Scientist: The target is a bacterial 3-oxoacyl-ACP reductase, represented by this sequence: MPSWYLAKELAPRGITVNVVAPGAIETDFLGGAVRDNPALNRAVAENTALGRTGVPEDIGPMIAALLSDANRWVTAQRIEVSGGMYL

The starting minibinder is: PLPDLSKMSLRQFAEFLLSRESVSRSEILEDLRRFLIKERGPIEVILKVRPDAGTGPPEDGNWTLIVRDGDVVYAIFVEGRRVVRIERLQ

Computed backbone of the complex, before any changes:
């Protein structure tokens, strides 16, 4: 079921629903390869518009902001948080 | 007897999902709908997915359900057909 169906269903109740898709982050993702493999890290950085891999600090605060009342008009969106990976 | 999900706190809901032996994406989202069936304070939902996922969580894969219920935020981590971890973010 696409997430926008859920967003549409819940919208009359003032509930927002969004999809967040992080890019390549320096975590345990892929067994830590982005963090620990210099060649992979460089490849990701070179294919990312902002010129670096991500870290958890690039994602968590964005999610917190999206959940705040200031963003109550944002719903049914797919938001890629990737630094422009593979543009 | 099956608990009334609409009367749970967000913590209780996350713990309920964690307790389920096997649960599909569709069942998690249906349980979420049941949790939300009655009026609550401000609610916001994020479905955190892999970059290669389409418009929603994968049927068989890793994703995270993040729910804000007022001042409380939980992340509910799904792998395959199981909630494997819950974490209070706020």
């Amino acid at each position: 079921m696409p997430s926008w169906y859920l967003a549409k269903e819940l919208a009359p109740r003032g509930i927002t629903v969004n999809v967040v898709a992080p890019g390549a982050i320096e975590t345990d993702f892929l067994g830590g390869a982005v963090r620990d493999n210099p060649a992979l890290n460089r490849a990701v950085a070179e294919n990312t518009a902002l010129g670096r891999t991500g870290v958890p600090e690039d994602i968590g605060p964005m999610i917190a902001a999206l959940l705040s009342d200031a963003n109550r008009w944002v719903t049914a969106q797919r938001i890629e948080v990737s630094g422009g990976m593979y543009l | 007897p099956l608990p009334d999900l609409s009367k749970m706190s967000l913590r209780q809901f996350a713990e309920f999902l964690l307790s389920r032996e096997s649960v599909s994406r569709s069942e998690i989202l249906e349980d979420l709908r049941r949790f939300l069936i009655k009026e609550r304070g401000p609610i916001e939902v994020i479905l955190k997915v892999r970059p290669d996922a389409g418009t929603g969580p994968p049927e068989d894969g890793n994703w995270t359900l993040i729910v804000r219920d007022g001042d409380v935020v939980y992340a509910i981590f799904v792998e395959g057909r199981r909630v494997v971890r819950i974490e209070r973010l706020q």

All structures and binding outcomes here are computer predictions, not measurements.

The first trial changes binder Ile46 to Met. In strand 1, the isoleucine rests against the target's Val20, Ile63, Leu66 and Leu67. Is predicted binding increased, decreased or unchanged?

Colleague: Decreased, so the starting design remains the template, the best design so far and the base for the next mutation. The variant cannot be placed reliably on the target. A compact, branched side chain may fit this hydrophobic patch better than flexible methionine.

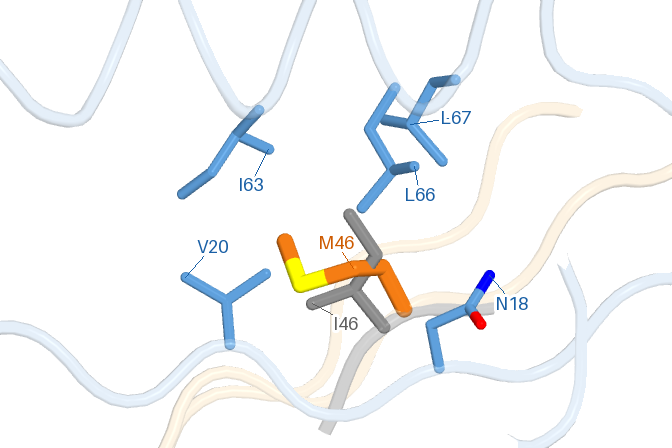
Binder Ile46 to Met, with the old side chain gray, the new one orange, and target Asn18, Val20, Ile63, Leu66 and Leu67 blue. Here and below, any dashes link polar atoms that lie close in one sampled model; the description keeps to bonds found in a majority of the models.

Scientist: In binder helix 2, Leu36 touches target Ile15, and its backbone hydrogen-bonds to target Arg13. Is Leu36 to Glu worth pursuing?

Colleague: No, it is predicted to bind far worse. No dependable arrangement of the complex emerges, but placing a charge against nonpolar Ile15 is probably costly.

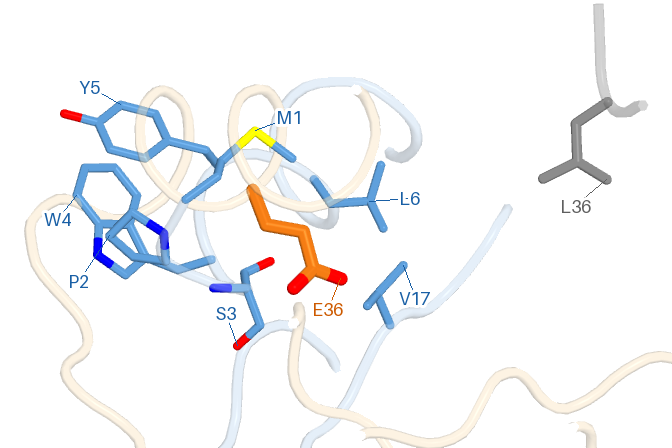
Binder Leu36 to Glu, overlaid on the template's pose, with target Met1 through Leu6 and Val17.

Scientist: The binder's loop residue Arg50 only grazes target Ala21, Phe29 and Arg78. What does Arg50 to Pro do to affinity?

Colleague: It raises predicted affinity greatly, and this variant becomes the template. Proline merely brushes Ala21, so contacts don't explain the gain. Its ring restricts the backbone and may hold the loop in a shape suited to binding.

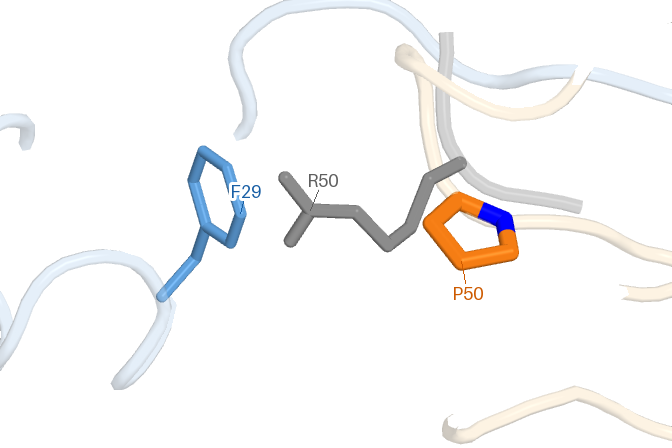
Binder Arg50 to Pro, with target Phe29.

Scientist: Binder Leu47, in strand 1, pairs its backbone with target Asn18 and Val20 and leans on target Val19. Would Leu47 to Met be an upgrade?

Colleague: No, the prediction is more of a wash, and the template keeps leucine. The backbone bonds persist without the Val19 packing. Elsewhere, binder Pro51 meets target Phe29, while binder Ile46 loses target Ile63, so the changes may offset each other.

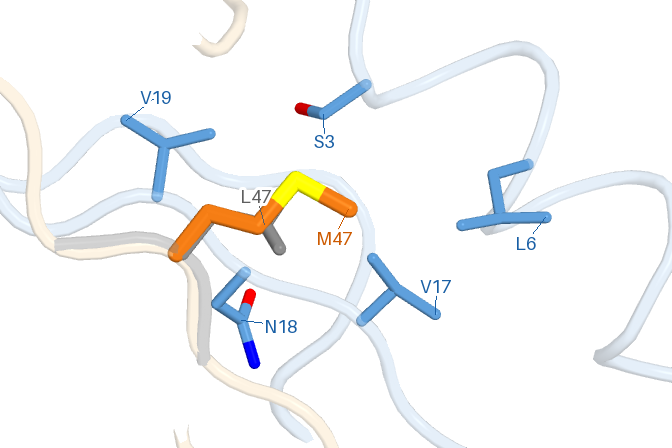
Binder Leu47 to Met, with target Ser3, Leu6, Val17, Asn18 and Val19.

Scientist: Arg68, in binder strand 2, lies against target Leu67, hydrogen-bonds to its backbone and forms a salt bridge with target Asp69. How would you classify binding after Arg68 to Val?

Colleague: Sharply decreased, in the prediction. Valine still touches Leu67 but supplies neither the hydrogen bond nor the salt bridge, which suggests that packing alone is insufficient here.

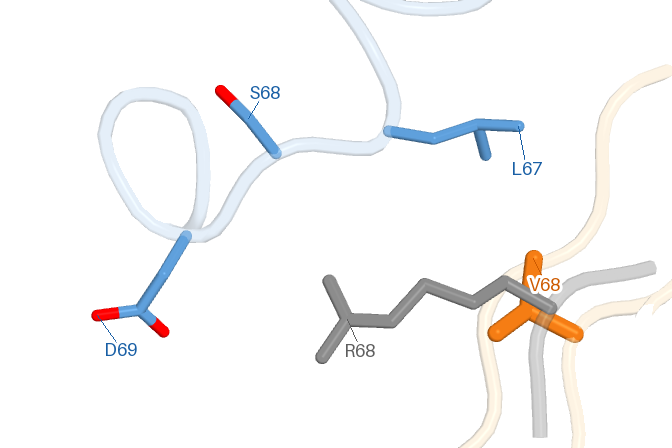
Binder Arg68 to Val, with target Leu67, Ser68 and Asp69.

Scientist: The next trial replaces that same arginine beside target Leu67 and Asp69. Is binder Arg68 to Phe worth following up?

Colleague: No, its computed binding is far worse, and its position on the target is uncertain. Phenylalanine offers bulk, but like valine it lacks the charge and hydrogen-bond donors this site appears to need.

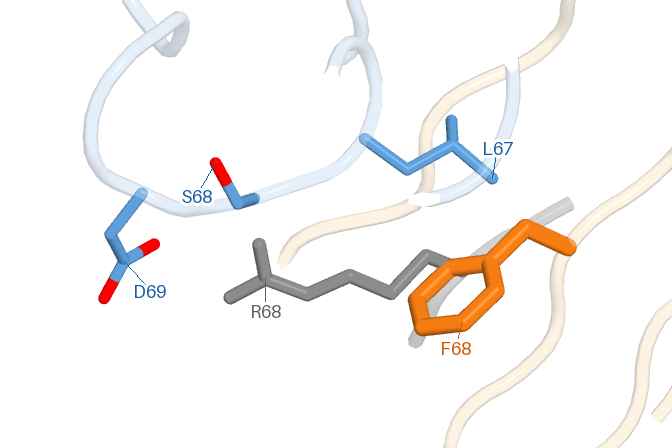
Binder Arg68 to Phe, with target Leu67, Ser68 and Asp69.

Scientist: Back at binder Leu47, which sits on target Val19 between its backbone bonds, how does Leu47 to Ser affect affinity?

Colleague: It lowers predicted affinity severely, leaving no trustworthy pose. Since methionine is tolerated, the position probably needs a nonpolar side chain, perhaps to support the strand or shield its hydrogen bonds from water.

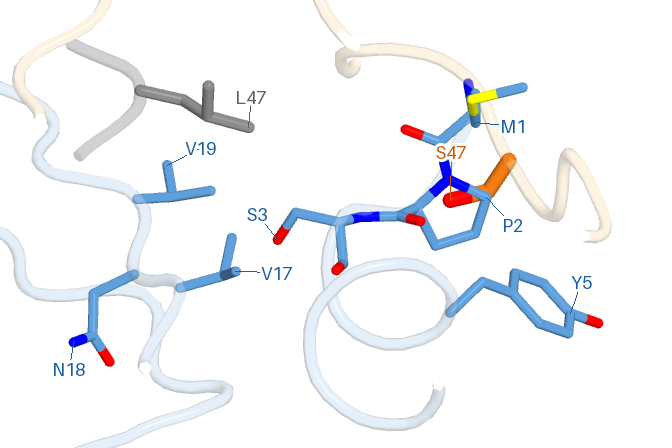
Binder Leu47 to Ser, overlaid on the template's pose, with target residues including Val17, Asn18 and Val19.

Scientist: Val45, in binder strand 1, pairs with the backbone of target Thr16 and Asn18 and contacts target Val17. Suppose we change Val45 to Thr. Is that an upgrade?

Colleague: No, a large predicted downgrade, with no reliable placement. Threonine has nearly valine's shape but trades a methyl for a hydroxyl, so polarity at a hydrophobic contact is the likely problem.

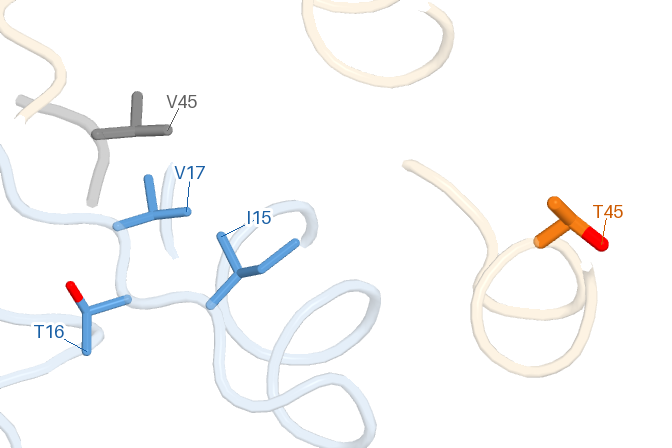
Binder Val45 to Thr, overlaid on the template's pose, with target Ile15, Thr16 and Val17.

Scientist: Take binder Leu36 again, next to target Ile15 and Arg13. Does Leu36 to Phe increase binding, decrease it or leave it unchanged?

Colleague: It decreases modelled binding. Phenylalanine keeps both contacts and also reaches target Leu10, so the contacts don't account for the drop. With glutamate also faring poorly, the site may prefer a nonpolar group of moderate size.

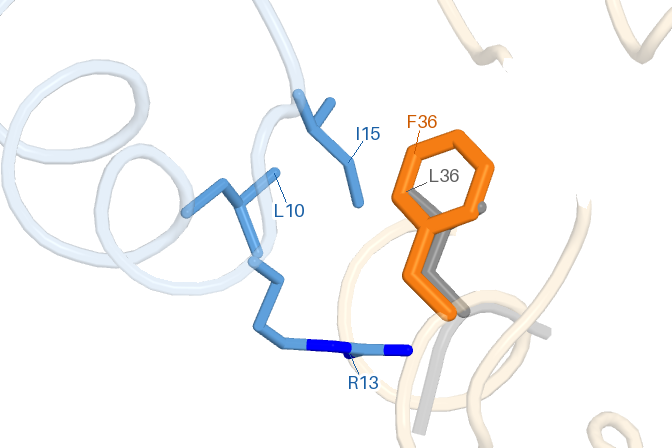
Binder Leu36 to Phe, with target Leu10, Arg13 and Ile15.

Scientist: In binder strand 3, Val73 sits against target Leu67. Is Val73 to Ile worth pursuing?

Colleague: No, it is expected to bind far worse. Isoleucine still touches Leu67, leaving no obvious cause at the interface. Its extra carbon might crowd a tightly packed spot.

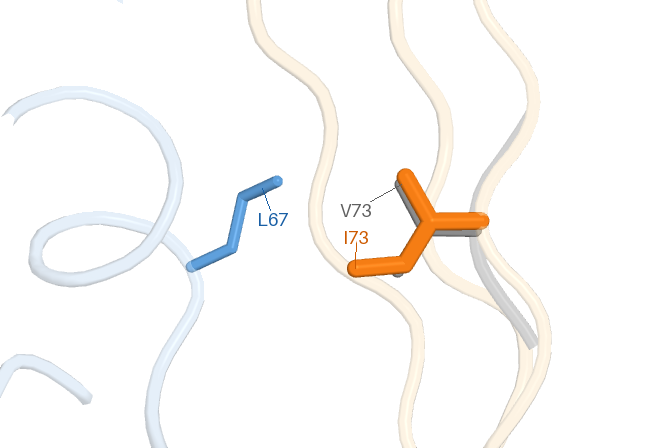
Binder Val73 to Ile, with target Leu67.

Scientist: The backbone of binder loop residue Ala53 hydrogen-bonds to target Arg78. What does Ala53 to Leu do to affinity?

Colleague: It lowers predicted affinity. The hydrogen bond disappears, and leucine only skims Arg78. The larger side chain may shift the loop away from its bonding position.

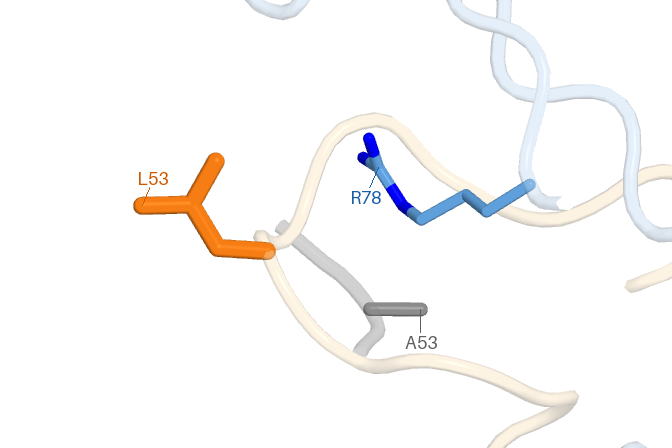
Binder Ala53 to Leu, with the template overlaid on the variant's pose and target Arg78 drawn.

Scientist: The template's loop residue Pro50 has just a glancing contact with target Ala21. Would Pro50 to Ile be an upgrade?

Colleague: No, a steep downgrade in the prediction, and the pose is unresolved. Both arginine and isoleucine fall well short of proline, supporting the idea that backbone restraint matters here.

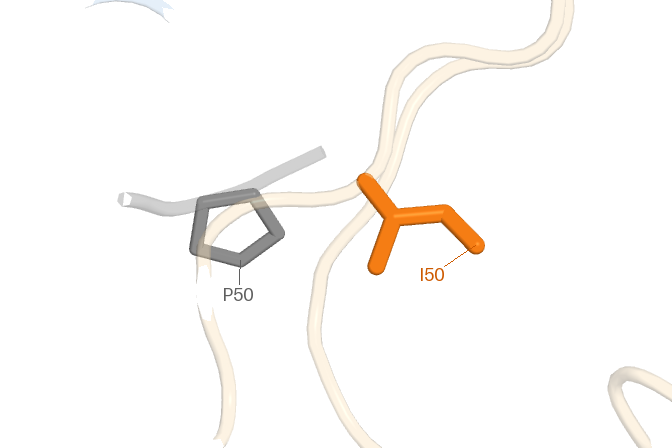
Binder Pro50 to Ile, overlaid on the template's pose, with no target residue near enough to draw.

Scientist: Glu39, in the binder loop after helix 2, makes faint contact with target Arg13. How would you classify binding after Glu39 to Arg?

Colleague: Increased, by prediction, so the mutation joins Pro50 in the template. The backbone of Arg39 bonds to Arg13. New backbone pairings link binder Gly41 to target Arg13, and binder Ile43 to target Gly14 and Thr16. Meanwhile, binder Lys38 loses its bond to Arg13, and binder Ile46 loses target Ile63. The benefit plausibly comes from the loop settling so that backbone pairing extends further.

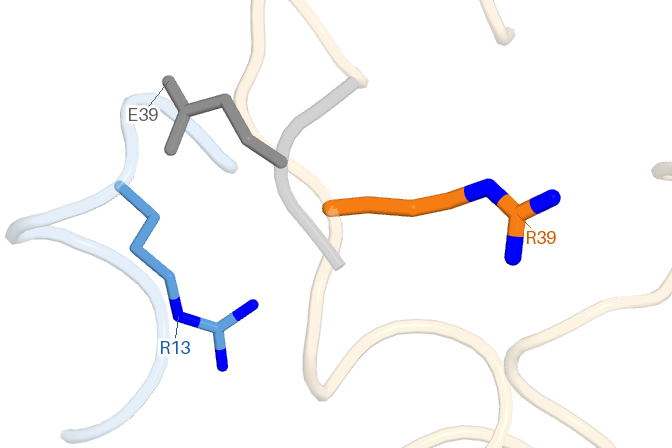
Binder Glu39 to Arg, with target Arg13.

Scientist: Binder loop residue Pro51 bonds through its backbone to target Arg78. Is Pro51 to Arg worth taking further?

Colleague: Not for binding, which is predicted to stay about the same, so the template stands. Arginine keeps that bond, packs against target Glu80 and Met85, forms a salt bridge with the former and bonds to the latter's backbone. Binder Ile37 also meets target Glu9. However, backbone bonds from binder Leu36 to target Arg13 and binder Ala53 to target Arg78 vanish, possibly cancelling the gains.

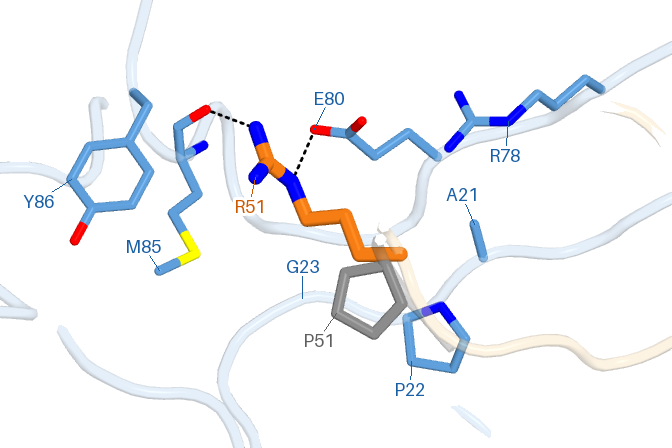
Binder Pro51 to Arg, with target residues including Arg78, Glu80 and Met85.

Scientist: Pro42, in the binder loop before strand 1, lightly brushes target Gly14 and Asp69. What does Pro42 to Arg do to affinity?

Colleague: Nothing meaningful; computed affinity holds steady, and proline stays. Arginine forms a salt bridge with Asp69, but binder Leu36 and Gly41 lose their bonds to target Arg13, and binder Ile43 its bond to target Gly14. That looks like an even trade.

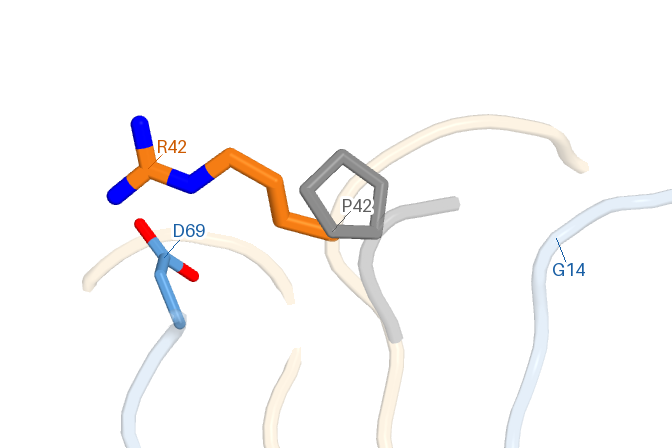
Binder Pro42 to Arg, with target Gly14 and Asp69.

Scientist: Ile37, in binder helix 2, scarcely reaches target Arg13. Suppose we change Ile37 to Glu. Is that an upgrade?

Colleague: No, a predicted wash, and it isn't carried forward. Glu37 hydrogen-bonds to Arg13 through its backbone, so the side chain's identity may matter little.

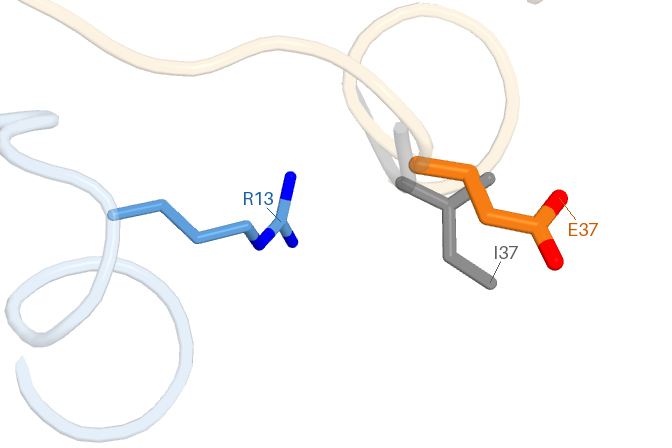
Binder Ile37 to Glu, with target Arg13.

Scientist: Binder loop residue Thr55 makes a backbone hydrogen bond to target Ser3. With Thr55 to Asp, is binding increased, decreased or unchanged?

Colleague: Essentially unchanged in the prediction, so threonine remains. Aspartate keeps the bond, adds backbone pairing with Ser3 and rests against target Pro2. The added contacts bring no evident benefit, perhaps because drawing a charged group out of water has its own cost.

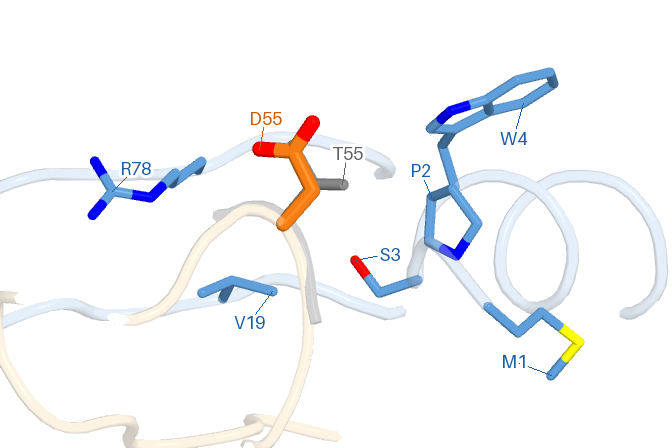
Binder Thr55 to Asp, with target residues including Pro2, Ser3 and Arg78.

Scientist: Consider binder Leu47, with its packing on target Val19 and backbone bonds to target Asn18 and Val20. Is Leu47 to Val worth pursuing?

Colleague: Not for binding; the prediction is about level, and leucine stays. Like methionine, valine preserves the backbone bonds and gives up the Val19 contact. Given serine's result, nonpolar character seems more important here than exact shape.

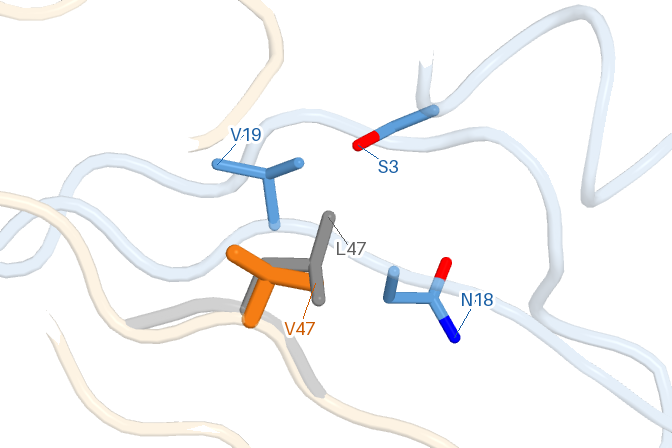
Binder Leu47 to Val, with target Ser3, Asn18 and Val19.

Scientist: Which design ranks best overall?

Colleague: The one carrying Arg50 to Pro and Glu39 to Arg. Its interface is modelled with confidence, and it is predicted to bind far better than the start. Its sequence is: PLPDLSKMSLRQFAEFLLSRESVSRSEILEDLRRFLIKRRGPIEVILKVPPDAGTGPPEDGNWTLIVRDGDVVYAIFVEGRRVVRIERLQ

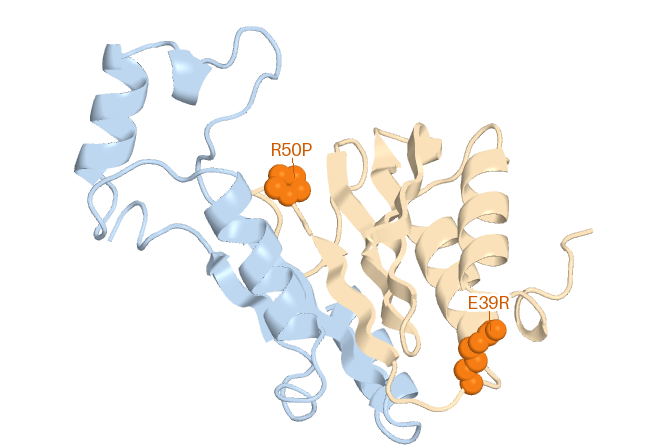
The whole final complex, with the target pale blue, the binder pale orange, and the changed binder side chains, Arg39 and Pro50, as orange spheres.

Scientist: So what does this target want from a binder?

Colleague: The predictions favor a strand that pairs with the target's backbone from Gly14 to Val20, using binder Ile43, Val45, Leu47 and the adjoining Val49. Their nonpolar side chains cover target Ile15, Val17, Val19 and Ala21, while binder Ile46 meets target Val20, Leu66 and Leu67.

Around that strand, they favor leucine at binder position 36, against target Leu10 and Ile15, and arginine at 68, for target Asp69 and the backbone of Leu67. Binder Arg33 adds a salt bridge to target Glu9, though no trial tests it. In the binder's loops, they favor arginine at 39, proline at 50 and a small residue at 53, probably to present the backbone to target Arg13 and Arg78.

They disfavor polar side chains at binder positions 36, 45 and 47, extra bulk at 36, 53 and 73, methionine at 46, and hydrophobic replacements for Arg68. New salt bridges bring no predicted advantage where backbone hydrogen bonds are lost in exchange.